# Binding a strand edge on a Burkholderia DUF4304 protein

An exposed β-strand edge poses two chemical problems at once. Its backbone amides and carbonyls need partners in register to replace water, and the incoming strand must also fit its side chains among those already there. On this target, a DUF4304 domain-containing protein from Burkholderia, the surroundings mix methionine, leucine and tryptophan with charged, flexible side chains.

Target sequence: MKEAEFSTGKVFGQAAKAAGFHGTGVTRFIELTHLWLVINHQKSSYSKLFYVNVGIFYKELLTEGFRESEIKMEFKKGASAWPHVDFRMEGCPSVRGDFQAEVDKCVAERDVQGLEEVLSRAFSRLMEFVEKSGDRKSIRRLVNEKKLAAMVLKEV

Starting minibinder, 67 residues: SRNELNALLIVRAEPIGPDMREAHFELEEDGKVTPVVVWVGPKEDLPERIRAFAKAWGVKRVEVRHQ

The predicted pose of the binder on its target:
């Protein structure tokens, strides 16, 4: 079998769907009680590797009439196009610190099953983090205490 | 069409550890400065985060100030 058929985007999508995220492209999302949680597959401009980005949109900060189609990490102009909180999966406190190294190893070895397992565990840990600490006050505290490397809009 | 900002993005970066930076993203237009983002992260990631922000917000001029 030709190894050129290995697709990190497909593995990301399969793991995201299995974890309950919706969507069909590089950006997947799930609605929670007080926020929308978004994950995004980002290919590196500098290598064959990829990163996982995490975005949080707080419902109380969204304008009336907000739609799911506006939940993207494609960096569009406007508040609904840019998440209120943006961080790398590897920076999530509940995710293992070697997440990106494990991803990179799976990609280099073309290990589809291993990559799916790494992503599935990370998505599960992410959901746990968001449930316990995803609110605005907790996020502000974690960033102020330098425990979360993130981009945070001033309105948060 | 897409909105473009005729504004200057000012990024004020401070060291908060050997490899960590805290950066304040501000938009300056017509002499008025508006803070928009606080970023915390590894210093190696800052250039990519600046480029991503500038692209998403349609800002063409960027000035990075290290202190």
């Amino acid at each position: 079998m030709k190894e050129a058929e290995f697709s990190t985007g497909k593995v990301f999508g399969q793991a995201a769907k299995a974890a309950g995220f919706h969507g069909t492209g590089v950006t997947r999302f799930i609605e929670l009680t007080h926020l929308w949680l978004v994950i995004n597959h980002q290919k590196s401009s500098y290598s064959k590797l990829f990163y996982v980005n995490v975005g949080i949109f707080y419902k109380e900060l969204l304008t009336e009439g907000f739609r799911e189609s506006e939940i993207k990490m494609e960096f569009k102009k406007g508040a609904s196009a840019w998440p209120h909180v943006d961080f790398r999966m590897e920076g999530c406190p509940s995710v293992r610190g070697d997440f990106q190294a494990e991803v990179d190893k799976c990609v280099a070895e073309r290990d589809v099953q291993g990559l799916e397992e790494v992503l599935s565990r990370a998505f599960s840990r992410l959901m746990e983090f968001v449930e316990k600490s995803g609110d605005r006050k907790s996020i502000r505290r974690l960033v102020n205490e330098k425990k979360l490397a993130a981009m945070v809009l001033k309105e948060v | 069409s897409r909105n473009e900002l005729n504004a200057l993005l000012i990024v004020r970066a401070e060291p908060i550890g050997p490899d960590m930076r805290e950066a304040h993203f501000e938009l300056e237009e017509d002499g008025k400065v508006t803070p928009v983002v606080v970023w915390v992260g590894p210093k190696e990631d800052l250039p990519e985060r600046i480029r991503a922000f500038a692209k998403a917000w349609g800002v063409k001029r960027v000035e990075v100030r290290h202190q």

All structures and outcomes here were predicted by computer, and none was measured.

In the starting model, the binder's third strand paired with the target edge, with backbone hydrogen bonds from binder V36, V38 and V40 to target K154, V152 and A150, respectively. The binder's helix lay alongside, reaching target F75, W82, D86 and R88. All mutations were made in the binder.

## 1. R49->N

The R49->N variant was compared with the starting design, and its predicted binding was judged worse. On the binder's helix, R49 had formed a salt bridge with target D86 and rested against M151, though it also lay near the like charge of target R88. Asparagine is shorter and neutral, but the variant could not be placed reliably on the target, so the cause remained uncertain.

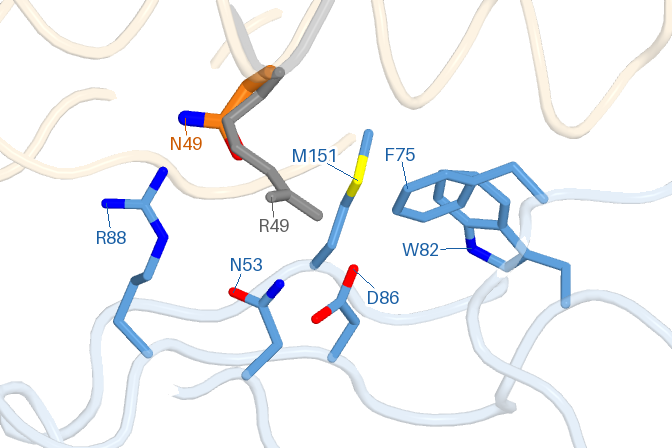
R49->N laid onto the earlier design's pose, with the old side chain gray, the new one orange, and target D86, R88 and M151 among the residues in blue. Here and below, any dashes link polar atoms that lie close in one sampled model; the description keeps to bonds found in a majority of the models.

## 2. R49->F

R49->F, applied to the starting design, yielded a binder predicted to be looser. Phenylalanine could in principle suit target M151, but its rigid ring cannot replace arginine's salt bridge to target D86. No dependable binding arrangement emerged to show whether shape or charge mattered.

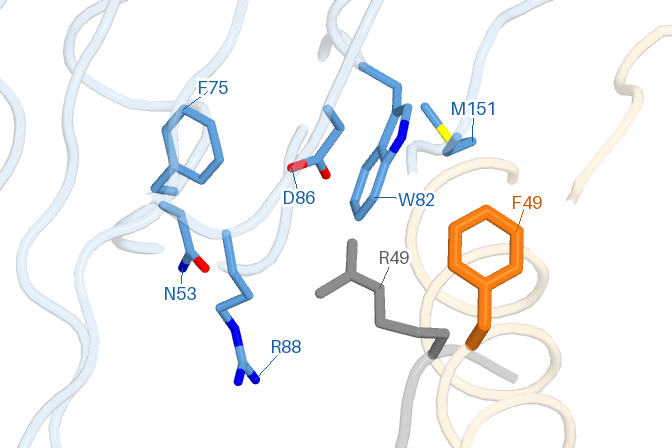
R49->F near target W82, D86, R88 and M151.

## 3. A56->Q

Against the running best, still the starting design, A56->Q lost on predicted affinity. The methyl group of this helix residue had nestled against target F75 and W82. A longer, polar glutamine may have fitted poorly beside those rings, although the variant's placement was too uncertain to confirm it.

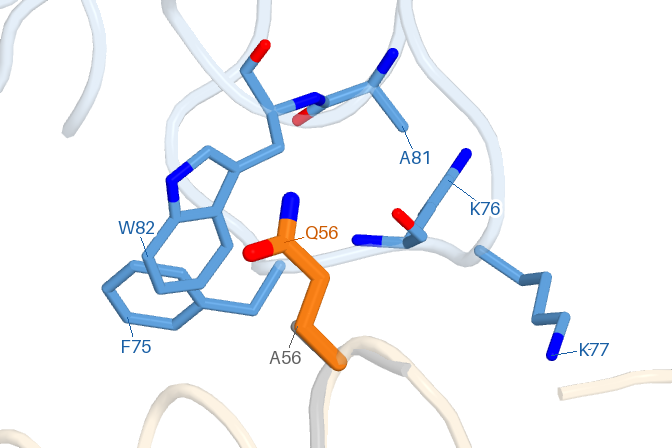
A56->Q laid onto the earlier design's pose, near target F75, A81 and W82.

## 4. V37->Y

Computed binding strength for V37->Y seemed higher than for the running best. On the pairing strand, valine had touched target M151 and L153. Tyrosine kept both, reached target W82 and V152, and hydrogen-bonded to the backbone of P83. A broad ring tipped with a hydroxyl plausibly suited this mix of nonpolar surface and exposed backbone. The mutation was carried forward.

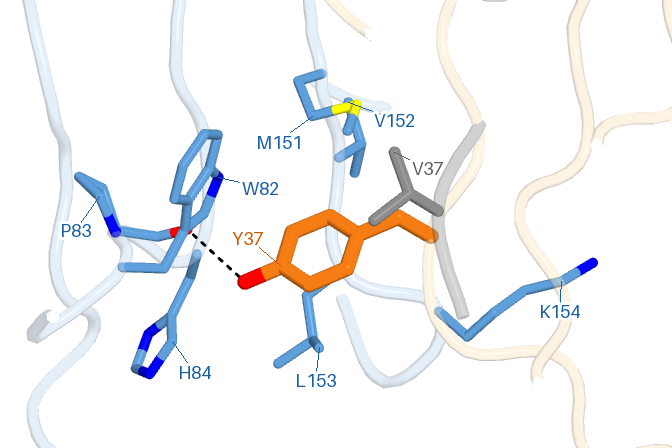
V37->Y among target W82, P83, M151, V152 and L153.

## 5. K55->R

When K55->R was set against the running best, its predicted binding was judged about equivalent. The helix lysine had leaned on target F75, whereas arginine kept the charge but found no lasting partner. That contact apparently contributed little. K55 was retained.

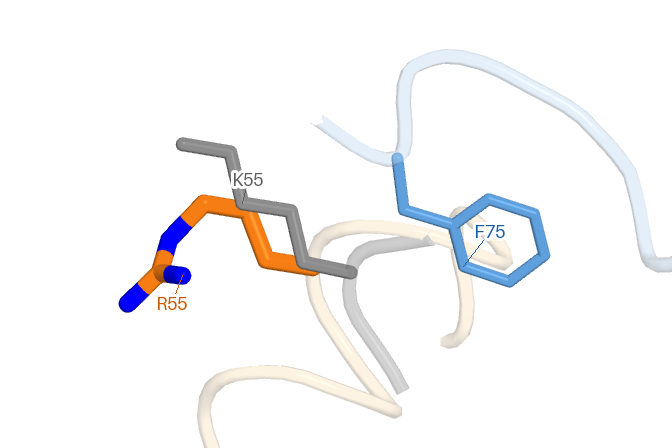
K55->R beside target F75.

## 6. V40->M

V40->M yielded a far looser binder in the prediction. Binder V40 had held one end of the strand pairing, hydrogen-bonding to the backbone of target A150 while its side chain met V143. Branched valine favors strand geometry, and the longer, flexible methionine may have unsettled this fit. The variant had no well-defined position on the target.

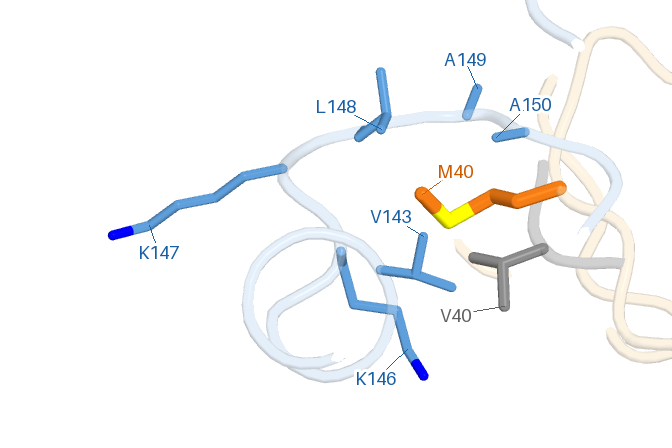
V40->M near target V143, K146, A149 and A150.

## 7. W57->V

Against the running best, W57->V lost heavily on predicted affinity. This helix tryptophan had only grazed target W82, so its direct contact did not explain so large a loss. Its ring may have supported the binder's own packing, but no trustworthy complex was obtained with valine.

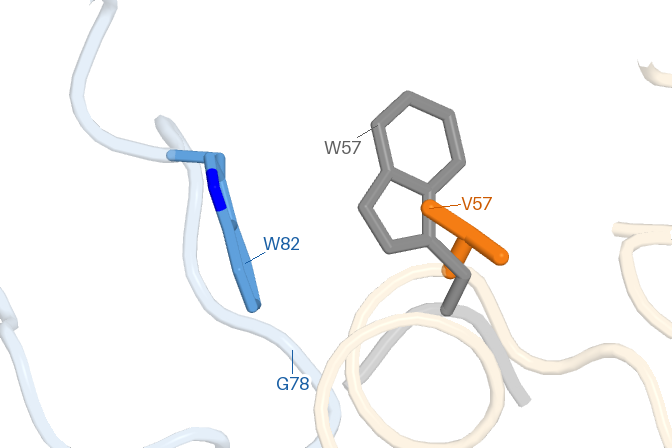
W57->V near target G78 and W82.

## 8. V38->K

Modelled binding strength for V38->K seemed far lower than for the running best. Binder V38 had sat in the middle of the pairing, bonded to the backbone of target V152 and lying against K154. Lysine could have brought charge repulsion there and weakened the strand, though the variant's docking was unresolved.

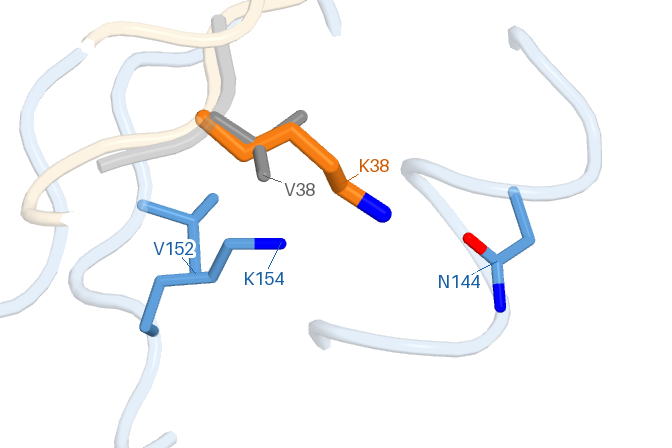
V38->K laid onto the earlier design's pose, near target N144, V152 and K154.

## 9. G17->A

The G17->A variant was weighed against the running best, and its predicted binding was judged worse. Neither residue at this binder loop position kept in touch with the target, so contacts offered no explanation. Glycine permits backbone angles that alanine disfavors, and the loop may have needed them.

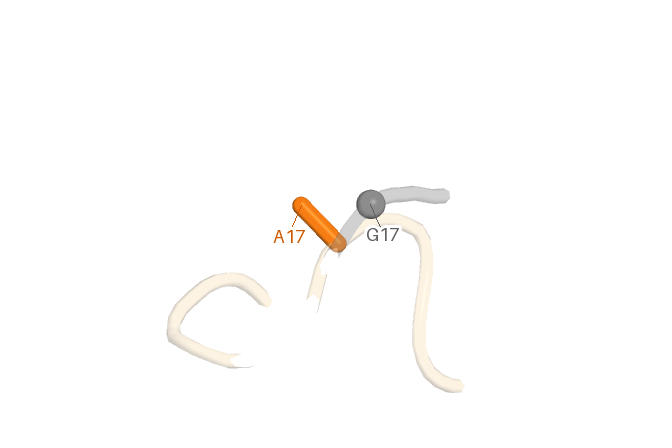
G17->A, with no target residue close enough to be drawn.

## 10. W39->Y

W39->Y, applied to the running best, yielded a binder expected to be looser. Both aromatic residues lay against target M151 from the pairing strand. With the partner unchanged, one inference is that tryptophan's larger ring covered the methionine more effectively.

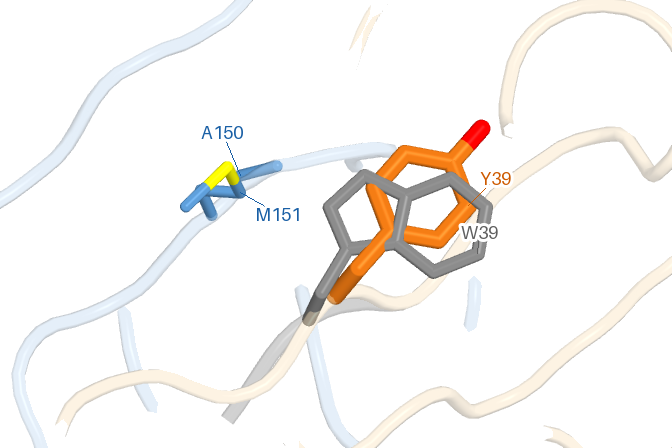
W39->Y beside target A150 and M151.

## 11. V36->W

Against the running best, V36->W won on predicted affinity. This strand position kept its backbone hydrogen bond to target K154, while binder F53, on the helix, gained contact with target W82. The tryptophan acquired no new target partner, so it may have acted indirectly by shifting how the binder sat. W36 was carried forward with Y37.

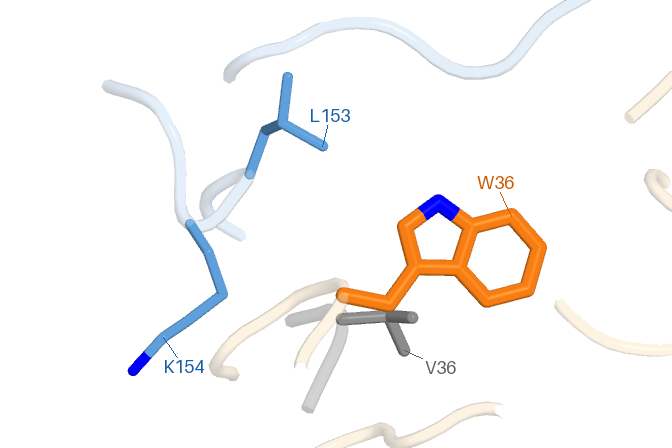
V36->W beside target L153 and K154.

## 12. R49->A

Predicted binding strength for R49->A seemed higher than for the running best. Alanine gave up the salt bridge to target D86, removed the like charge near target R88, and only brushed M151.

Losing the charge could not be the whole explanation, since neutral asparagine and phenylalanine had both fared worse, albeit in the starting design. Alanine's small size and strong helix preference may have made the difference. A49 joined the running best.

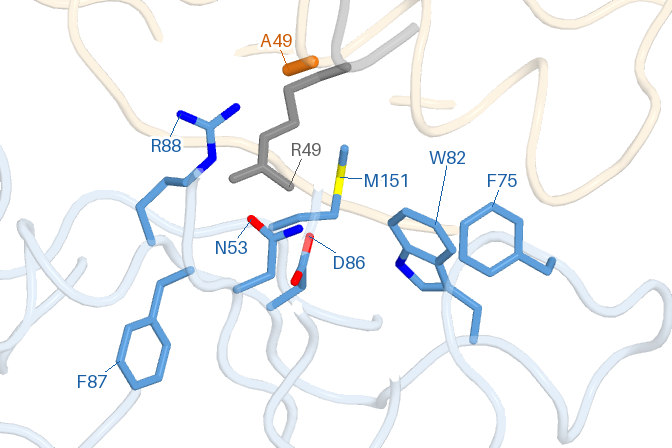
R49->A near target D86, R88 and M151.

## 13. Y37->L

The Y37->L variant was compared with the running best, and its computed binding was judged far worse. By now binder Y37 hydrogen-bonded to the backbone of target W82 and P83, besides contacting W82, M151, V152 and L153. Leucine's side chain cannot make those bonds, and its forked shape may have fitted badly. Without a credible model of the complex, the cause stayed open.

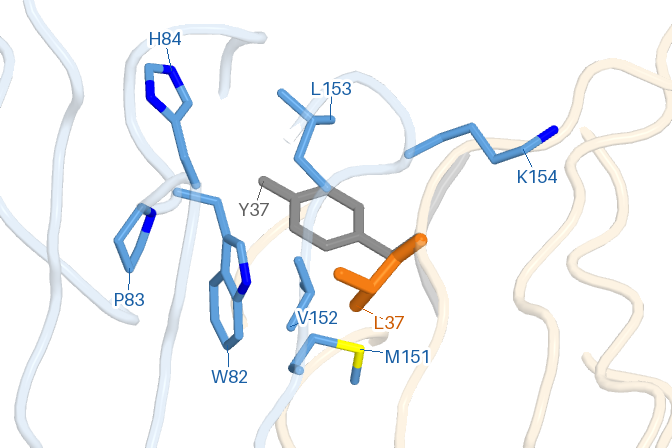
Y37->L laid onto the earlier design's pose, among target W82, P83, M151 and L153.

## 14. A56->Y

A56->Y yielded a binder predicted to be far looser. Alanine had rested on target W82, whereas tyrosine touched both A81 and W82 and hydrogen-bonded to the target backbone at S80, A81 and W82. These added contacts did not explain the loss. As with glutamine, extra bulk may have kept the helix from sitting close to the target loop.

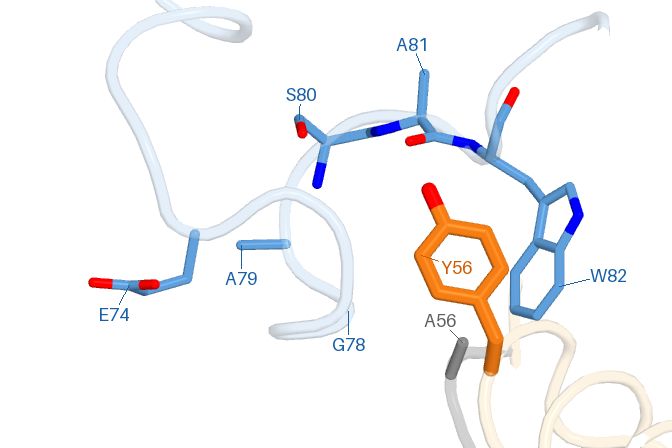
A56->Y near target S80, A81 and W82.

## 15. Y37->A

Against the running best, Y37->A won on predicted affinity. Alanine surrendered tyrosine's hydrogen bonds and kept only the contacts with target M151 and L153. Elsewhere, binder E22 gained a salt bridge to target K146, and binder V40 came against that same lysine.

A small side chain may have let the strand settle differently. Size alone could not account for this position, since tyrosine had beaten valine in an earlier background and leucine had fallen far below tyrosine. Tyrosine and alanine perhaps offered two different ways to fit. A37 was carried forward.

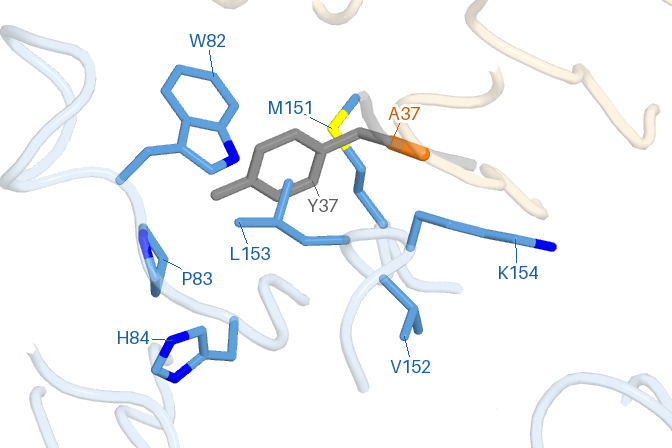
Y37->A among target W82, P83, M151 and L153.

## 16. A56->G

Computed binding strength for A56->G seemed about level with the running best. Alanine had touched target G78 and W82 and made a backbone hydrogen bond with A79. Glycine bonded to the backbone of target G78 instead, and binder A52 lost its contact with target W82. Staying small apparently mattered more here than the methyl group's contacts. A56 was retained.

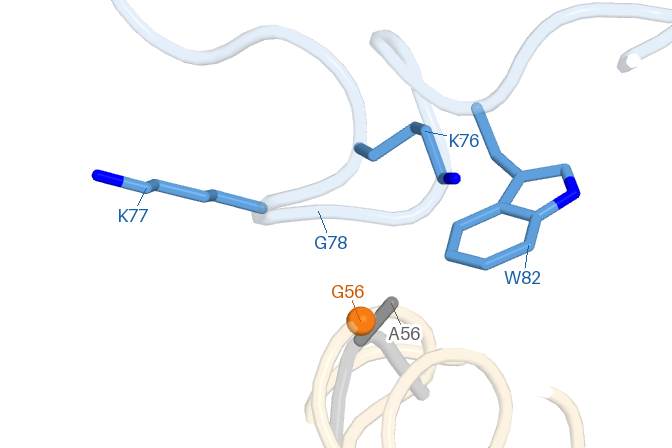
A56->G near target K76, K77, G78 and W82.

## The resulting design and what the target favors

The best design overall carried V36->W/V37->A/R49->A. It was predicted to bind far better than the start, with a confidently modelled interface.

Final sequence: SRNELNALLIVRAEPIGPDMREAHFELEEDGKVTPWAVWVGPKEDLPEAIRAFAKAWGVKRVEVRHQ

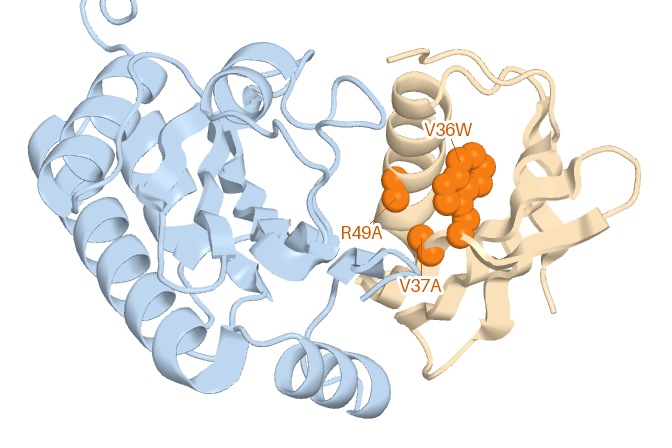
The whole final complex, with the target pale blue, the binder pale orange, and the side chains of V36->W/V37->A/R49->A as orange spheres.

The predictions favored a binder strand whose positions 36, 38 and 40 paired with the backbone of target K154, V152 and A150. Tryptophan was preferred at 36 and 39, and valine at 38 and 40. Alanine did best at 37, joining binder F25, W39 and F53 around target M151, while binder E22 supplied a negative charge for target K146.

On the helix, the predictions favored alanine at 49, alanine or glycine at 56, and tryptophan at 57, with binder A52, F53, A56 and W57 gathered around target W82. They most strongly disfavored leucine at 37, lysine at 38, methionine at 40, tyrosine at 56 and valine at 57. They also went against alanine in place of binder G17, tyrosine at 39, asparagine or phenylalanine at 49, and glutamine at 56. Overall, they seemed to favor side chains that let the strand and helix fit the target together, even when those side chains made fewer contacts of their own.